Biochemist: The target is a GSKIP domain-containing protein from Planctomycetia: MPTLEELLRASLKGANVKFDQANSDLHATVVEAAKAVEAVTGGKATLRLFPIAKDDTATGYDLCVVTVGQQFRKLTSFTVTGAGYPIARHASPEQTAEQHIKSSEELSSYFRKLASDPDSSLVAYLAYIVRNFLEEE

The starting minibinder is: QFDFSKLSKEELIQLQYYVFTAAESAYEHNEGELTEKERKLVERVIKAFKNGKGEELVKSLSREELEMLYELDKDKFDEKAFKKILQ

Co-folded model of the target and the binder:
Amino acid sequence: MPTLEELLRASLKGANVKFDQANSDLHATVVEAAKAVEAVTGGKATLRLFPIAKDDTATGYDLCVVTVGQQFRKLTSFTVTGAGYPIARHASPEQTAEQHIKSSEELSSYFRKLASDPDSSLVAYLAYIVRNFLEEE
Amino acid sequence: QFDFSKLSKEELIQLQYYVFTAAESAYEHNEGELTEKERKLVERVIKAFKNGKGEELVKSLSREELEMLYELDKDKFDEKAFKKILQ
């Protein structure tokens, strides 16, 4: 019969794997989205995750558009817990989740929706950037 | 006063984000509750970022000013990351 210590060590190892997978998926997805934003803005903007305070059980991030002039536009926030998925998405870190992203496929779908909707916060802001940098020339 | 050469490029961008968001939050939510010193600092920060001079502004801040901004919005800052940046 396993001891309480043996059970806890196994569970902690499993939780670390789940957290690492979800957290890595989030970062990798943002890296790929950032490359797309850089390409369409001619390097004038990108995407970044900024770690933010949460509690001792969760890691929070703000997803922002960042311009070459260091202007920041927050698009949404994410929370990743020790359970990994679902990743919670919030309008702001202190608000209840608007969405629970249950897999890497759903994470990719969120970014594709954000990119394909002309009324999304991402597209609206990128359109502004493109107009102000390209039309002034 | 503060040696920004010890910060990585990533740490400097993170510090800029934290400074900006602290000032923006304080301006939007706490304007009537700010001391005169806090209000002047917040307004200086917001103006600098609006004019594309956020990095220059952040590099001009004293440790005391950085700590003041941290206290204005400590719920958002990752305390350990922020303290590491200021050590």
């Amino acid at each position: 019969m396993p001891t309480l210590e043996e059970l806890l060590r196994a569970s902690l190892k499993g939780a670390n794997v789940k957290f690492d997978q979800a957290n890595s998926d989030l970062h990798a997805t943002v890296v790929e989205a950032a490359k797309a934003v850089e390409a369409v803005t001619g390097g004038k903007a990108t995407l970044r995750l900024f770690p933010i305070a949460k509690d001792d059980t969760a890691t929070g991030y703000d997803l922002c558009v960042v311009t070459v002039g260091q202007q920041f536009r927050k698009l949404t926030s994410f929370t990743v817990t020790g359970a990994g998925y679902p990743i919670a998405r919030h309008a702001s870190p202190e608000q209840t989740a608007e969405q629970h992203i249950k897999s890497s496929e759903e994470l990719s779908s969120y970014f594709r929706k954000l990119a394909s909707d002309p009324d999304s916060s991402l597209v609206a802001y990128l359109a502004y950037i493109v107009r102000n940098f390209l039309e002034e020339e | 006063q503060f040696d920004f050469s010890k910060l990585s490029k990533e740490e400097l961008i993170q510090l800029q984000y934290y400074v900006f968001t602290a000032a923006e939050s304080a301006y939007e939510h706490n304007e009537g509750e700010l001391t005169e010193k806090e209000r002047k600092l917040v307004e200086r920060v917001i103006k600098a970022f609006k004019n594309g001079k956020g990095e220059e502004l952040v590099k001009s801040l004293s440790r005391e000013e950085l700590e003041m901004l941290y206290e204005l919005d400590k719920d958002k800052f990752d305390e350990k990351a922020f303290k590491k940046i200021l050590q």

Where do they meet?

Structural biologist: On target strands bearing Arg48, Phe50, Pro51, Asp62, Cys64 and Phe72, and on adjoining loops. The binder's first helix supplies most contacts, joined by its Phe49 and Lys76. None of these binders has been made or assayed, so every structure and outcome is a prediction.

Biochemist: What does K74E/K76R do to the binder?

Structural biologist: Predicted binding is unchanged. Arg76 keeps the lysine's backbone hydrogen bond to target Ala53 and salt bridge to Asp62. It adds a bridge to Glu94, but stops packing on Ile52 and remains near the target's positive Lys74. Binder Glu74 only grazes Ala53. The starting design stays the current lead.

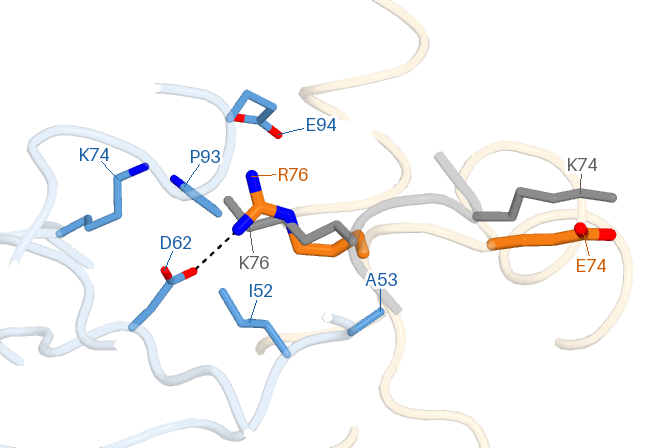
K74E/K76R near target Ala53, Asp62 and Glu94, with old side chains gray, new ones orange and target residues blue. Each close-up shows one of several predicted models, with close polar atoms joined by dashes; the text follows the consensus of the predictions, so the two can differ.

Biochemist: And E10D/Y27I/K76A?

Structural biologist: It is predicted to be tolerated, without displacing the current lead. Asp10 still pairs with target Arg48, and position 27 has no lasting contact either way. Ala76 gives up the Asp62 salt bridge but keeps the backbone bond to Ala53, suggesting that the lysine's charge is dispensable.

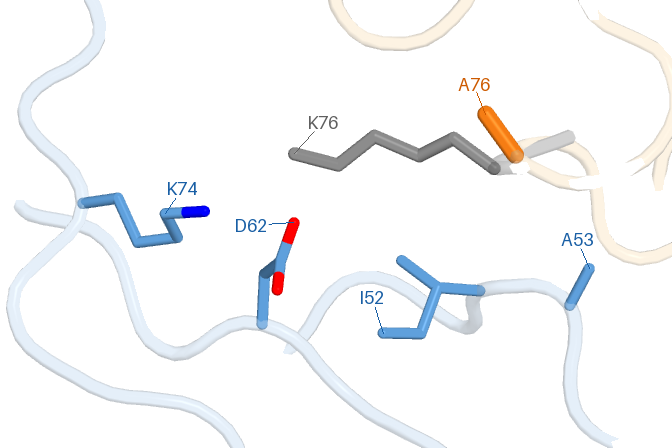
K76A beside target Ile52, Ala53, Asp62 and Lys74.

Biochemist: How does F20N/F77I fare?

Structural biologist: It is predicted to strengthen binding and becomes the current lead. Asn20 lies against target Phe72 as the phenylalanine did, and position 77 still only brushes Ala53. Elsewhere, binder Phe49 gains a backbone hydrogen bond to Gln71, and binder Asp78 settles against Pro51 and Ile52. The binder may seat better, though neither replacement can be credited alone.

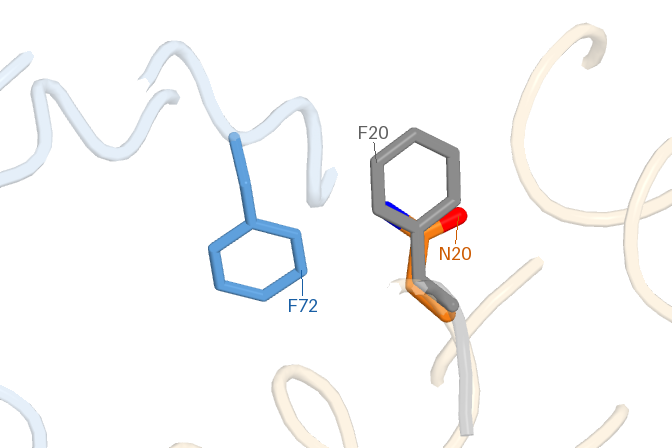
F20N next to target Phe72.

Biochemist: What about Y17L/K76L?

Structural biologist: Predicted binding is greatly reduced, with no reliable docked arrangement. In the current lead, Tyr17 lies against target Phe50, Asp62, Cys64 and Phe72 and hydrogen-bonds to Asp62. Leucine has neither the ring nor the hydroxyl. Since position 76 has already accepted alanine, losing Tyr17 is the likelier cause.

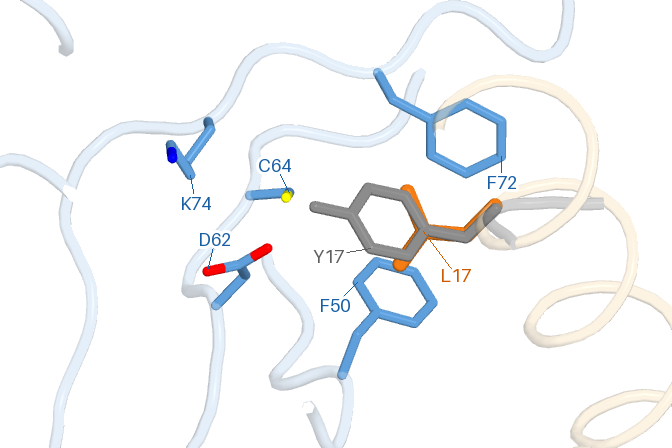
Y17L laid onto the earlier design's pose, among target Phe50, Asp62, Cys64 and Phe72.

Biochemist: Suppose the binder carries I13V/Y18F.

Structural biologist: That is predicted to be very damaging. Val13 still touches target Arg48 and Phe50, but Phe18 lacks the hydroxyl for Tyr18's hydrogen bond to the Pro51 backbone and loses steady contact. Binder Glu10 also loses its bridge to Arg48. The missing hydroxyl is a plausible cause, though the smaller valine may contribute.

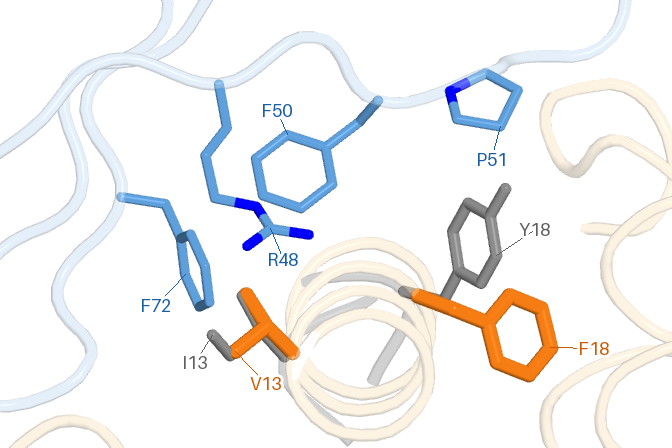
I13V/Y18F facing target Arg48, Phe50 and Pro51.

Biochemist: What comes of I13F/K53A/D75R?

Structural biologist: This design is predicted to bind far more weakly. Phe13 keeps target Arg48 but trades Phe50 for Gln70, perhaps because the ring fits poorly. Arg75 brings a positive charge near target Lys74, which could repel it, while Ala53 on the binder loses only a faint touch with Gln70.

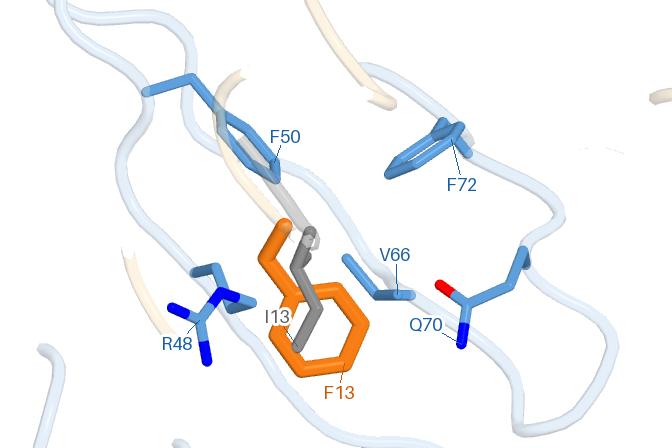
I13F among target Arg48, Phe50 and Gln70.

Biochemist: And I13T/Y18M?

Structural biologist: Predicted binding drops sharply. Thr13 keeps target Arg48 and Phe50 and reaches Phe72, but puts a polar group against aromatic rings. Met18 cannot reproduce the hydrogen bond to Pro51 and makes no stable contact. Again, both positions may share the blame.

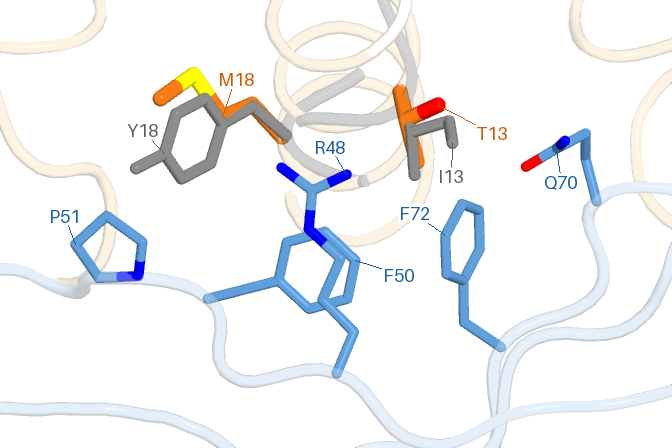
I13T/Y18M near target Arg48, Phe50, Pro51 and Phe72.

Biochemist: What happens with G52N/K76N?

Structural biologist: Predicted binding stays level, so the current lead stands. Asn52 turns the glycine's glancing contacts into packing on target Gly69 and a hydrogen bond to Gln71. Asn76 keeps only the backbone bond to Ala53, shedding both the Asp62 bridge and the like charge near target Lys74. Gains and losses may cancel.

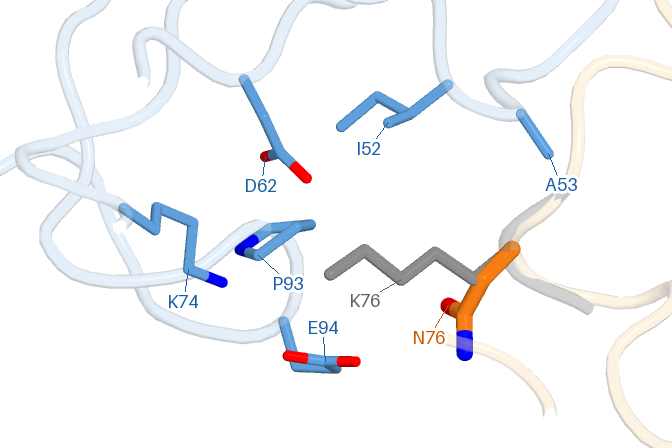
K76N beside target Ala53, Asp62 and Lys74.

Biochemist: How about I13L/F49V?

Structural biologist: The pair is predicted to diminish binding. Leu13 extends its contacts from target Arg48 and Phe50 to Val66 and Phe72. However, Phe49 rested on Gln70 and Phe72 and made a backbone bond to Gln71, whereas Val49 merely skims Gln71. That loss may outweigh the leucine's reach.

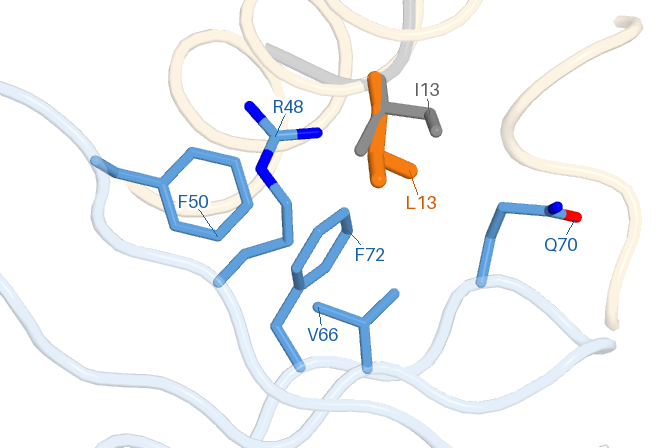
I13L among target Arg48, Phe50, Val66 and Phe72.

Biochemist: And F49V within E10D/F49V/G52E?

Structural biologist: Here predicted binding is unchanged, and the current lead remains. Val49 again lacks the ring's packing, but retains the backbone bond to target Gln71. Glu52 leans on Gln71 too, and Asp10 holds Arg48 through a salt bridge and a backbone hydrogen bond. These may compensate, so the cost of losing Phe49 seems to depend on context.

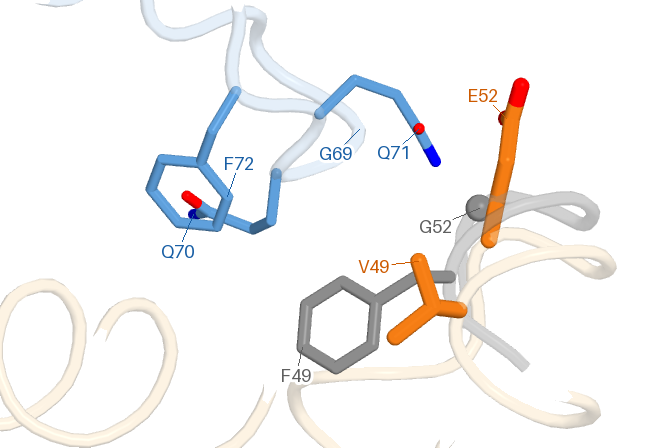
F49V/G52E facing target Gln70, Gln71 and Phe72.

Biochemist: What does E11D/K76N/A81V give?

Structural biologist: It is predicted to boost binding and takes over as the current lead. Position 11 has no steady target contact before or after. Asn76 keeps the Ala53 backbone bond without a charge near target Lys74. Val81 now just reaches target Pro51, which binder Gln14 joins and binder Asp78 leaves. K76N has also appeared in a neutral design, so these modest shifts do not identify a cause.

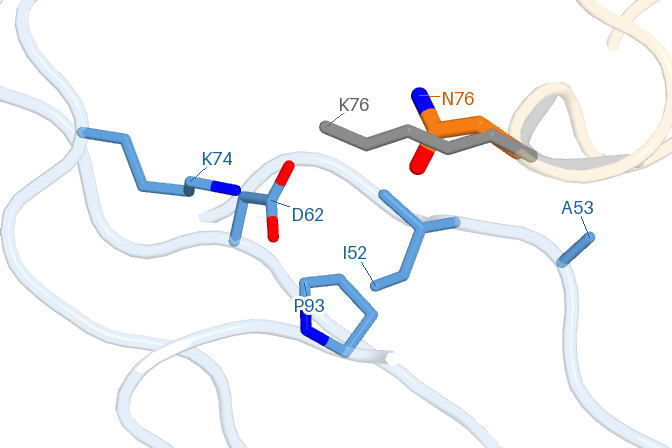
K76N with target Ile52, Ala53, Asp62 and Lys74.

Biochemist: What about Y18W/G52S?

Structural biologist: It is predicted to weaken binding severely. Trp18 loses the hydrogen bond to target Pro51 and finds no steady substitute, while binder Ile13 leaves Phe72 and binder Phe49 leaves Gln70. Ser52 contacts Gly69 and Gln71 just as the tolerated asparagine did, which points toward the tryptophan.

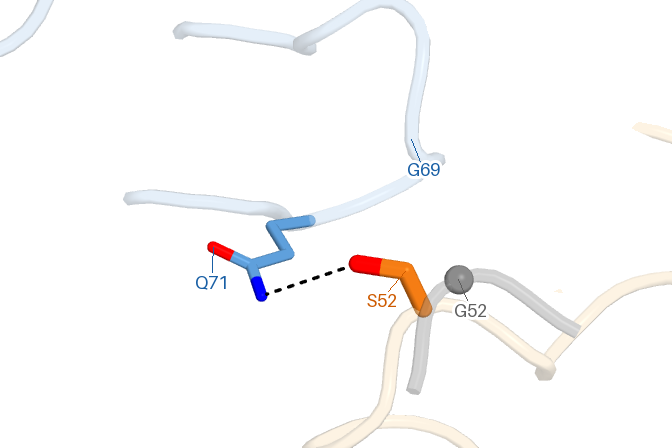
G52S beside target Gly69 and Gln71.

Biochemist: How does I13L/Q14T turn out?

Structural biologist: Predicted binding is improved, making this the current lead. Leu13 keeps target Arg48, Phe50 and Phe72 and adds Val66, this time with binder Phe49 intact. Thr14 rests on Pro51 as the glutamine did, and binder Tyr18 now packs there too. Fuller coverage of nonpolar surface could explain the gain, though the replacements are not separated.

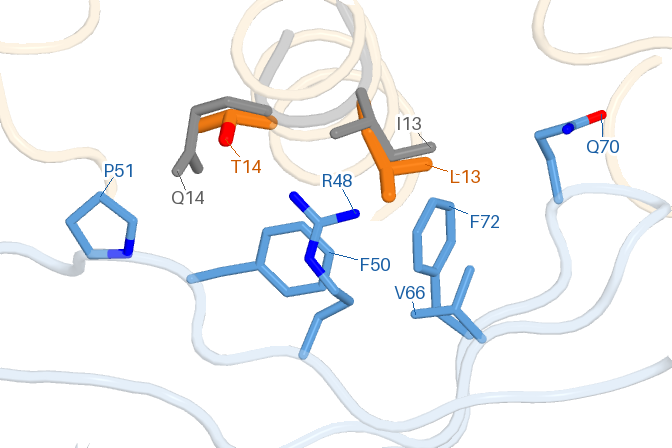
I13L/Q14T against target Phe50, Pro51, Val66 and Phe72.

Biochemist: And N20Q/K74Q?

Structural biologist: That design is predicted to bind more weakly. Asn20 sat against target Phe72, which the longer Gln20 scarcely touches. Binder position 74 brushes Ala53 either way, so the looser fit at 20 is the more visible explanation.

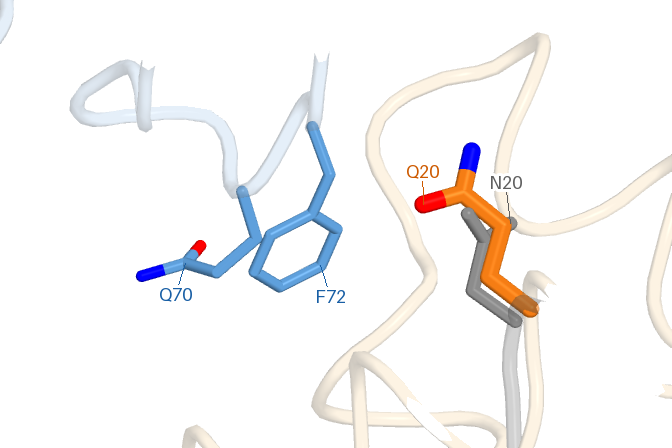
N20Q near target Gln70 and Phe72.

Biochemist: What is the effect of T14V/Y17H?

Structural biologist: It is predicted to be highly damaging. Val14 keeps target Pro51 and adds Phe50. His17 still meets Phe50, Asp62 and Phe72, but loses Cys64 and the hydrogen bond to Asp62. Its shorter side chain probably cannot span what tyrosine does.

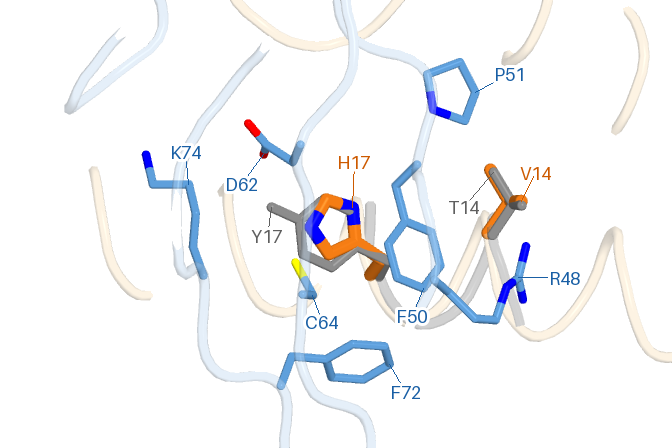
T14V/Y17H among target Phe50, Pro51, Asp62, Cys64 and Phe72.

Biochemist: And E10D/Q16M/D78N?

Structural biologist: Predicted binding is about the same, and the current lead is kept. Asp10 bridges to target Arg48, which Glu10 was by now only grazing. Met16 packs on Gln70 where glutamine barely reached, and Asn78 adds Pro51 to its Ile52 contact. Why these extra contacts bring no gain is unclear.

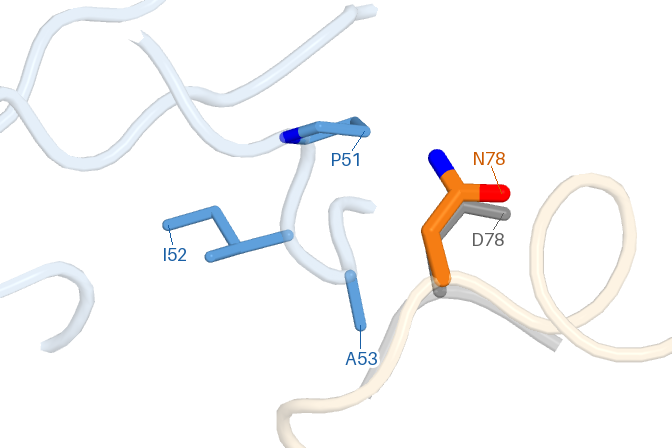
D78N beside target Pro51 and Ile52.

Biochemist: Which design is best overall?

Structural biologist: The one combining F20N/F77I, E11D/K76N/A81V and I13L/Q14T. It is predicted to bind far more tightly than the start, with a confidently modelled interface. Its sequence is: QFDFSKLSKEDLLTLQYYVNTAAESAYEHNEGELTEKERKLVERVIKAFKNGKGEELVKSLSREELEMLYELDKDNIDEKVFKKILQ

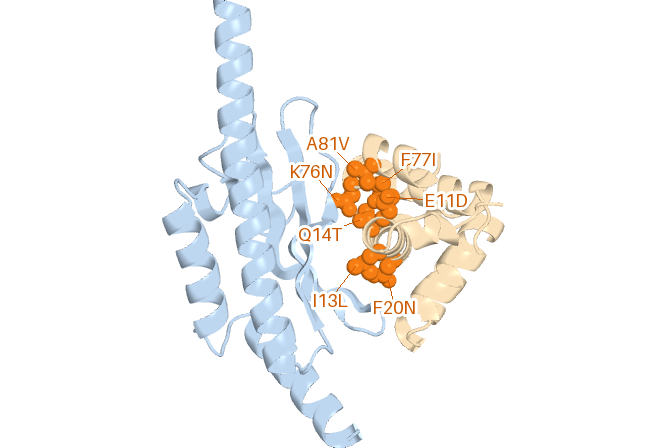
The final complex, with the target pale blue, the binder pale orange and side chains that differ from the start as orange spheres.

Biochemist: So what does this target want from a binder?

Structural biologist: The predictions favor two tyrosines on the binder's first helix. Tyr17 covers target Phe50, Cys64 and Phe72 while hydrogen-bonding to Asp62, and Tyr18 bonds to the Pro51 backbone. Every design replacing either fares much worse, though always with another replacement present.

Around them, the favored binder has Leu13 on the nonpolar patch of Phe50, Val66 and Phe72, Asn20 and Phe49 against Phe72, and Thr14 and Val81 on Pro51. Position 76 bonds to target Ala53 through its backbone and needs no charge. Extra salt bridges and polar contacts at the rim bring no clear predicted benefit.

The predictions argue for caution with aromatic, smaller or polar residues at 13, glutamine at 20, shrinking Phe49 without compensation, and arginine at 75 near the target's Lys74, although each appears only in combination.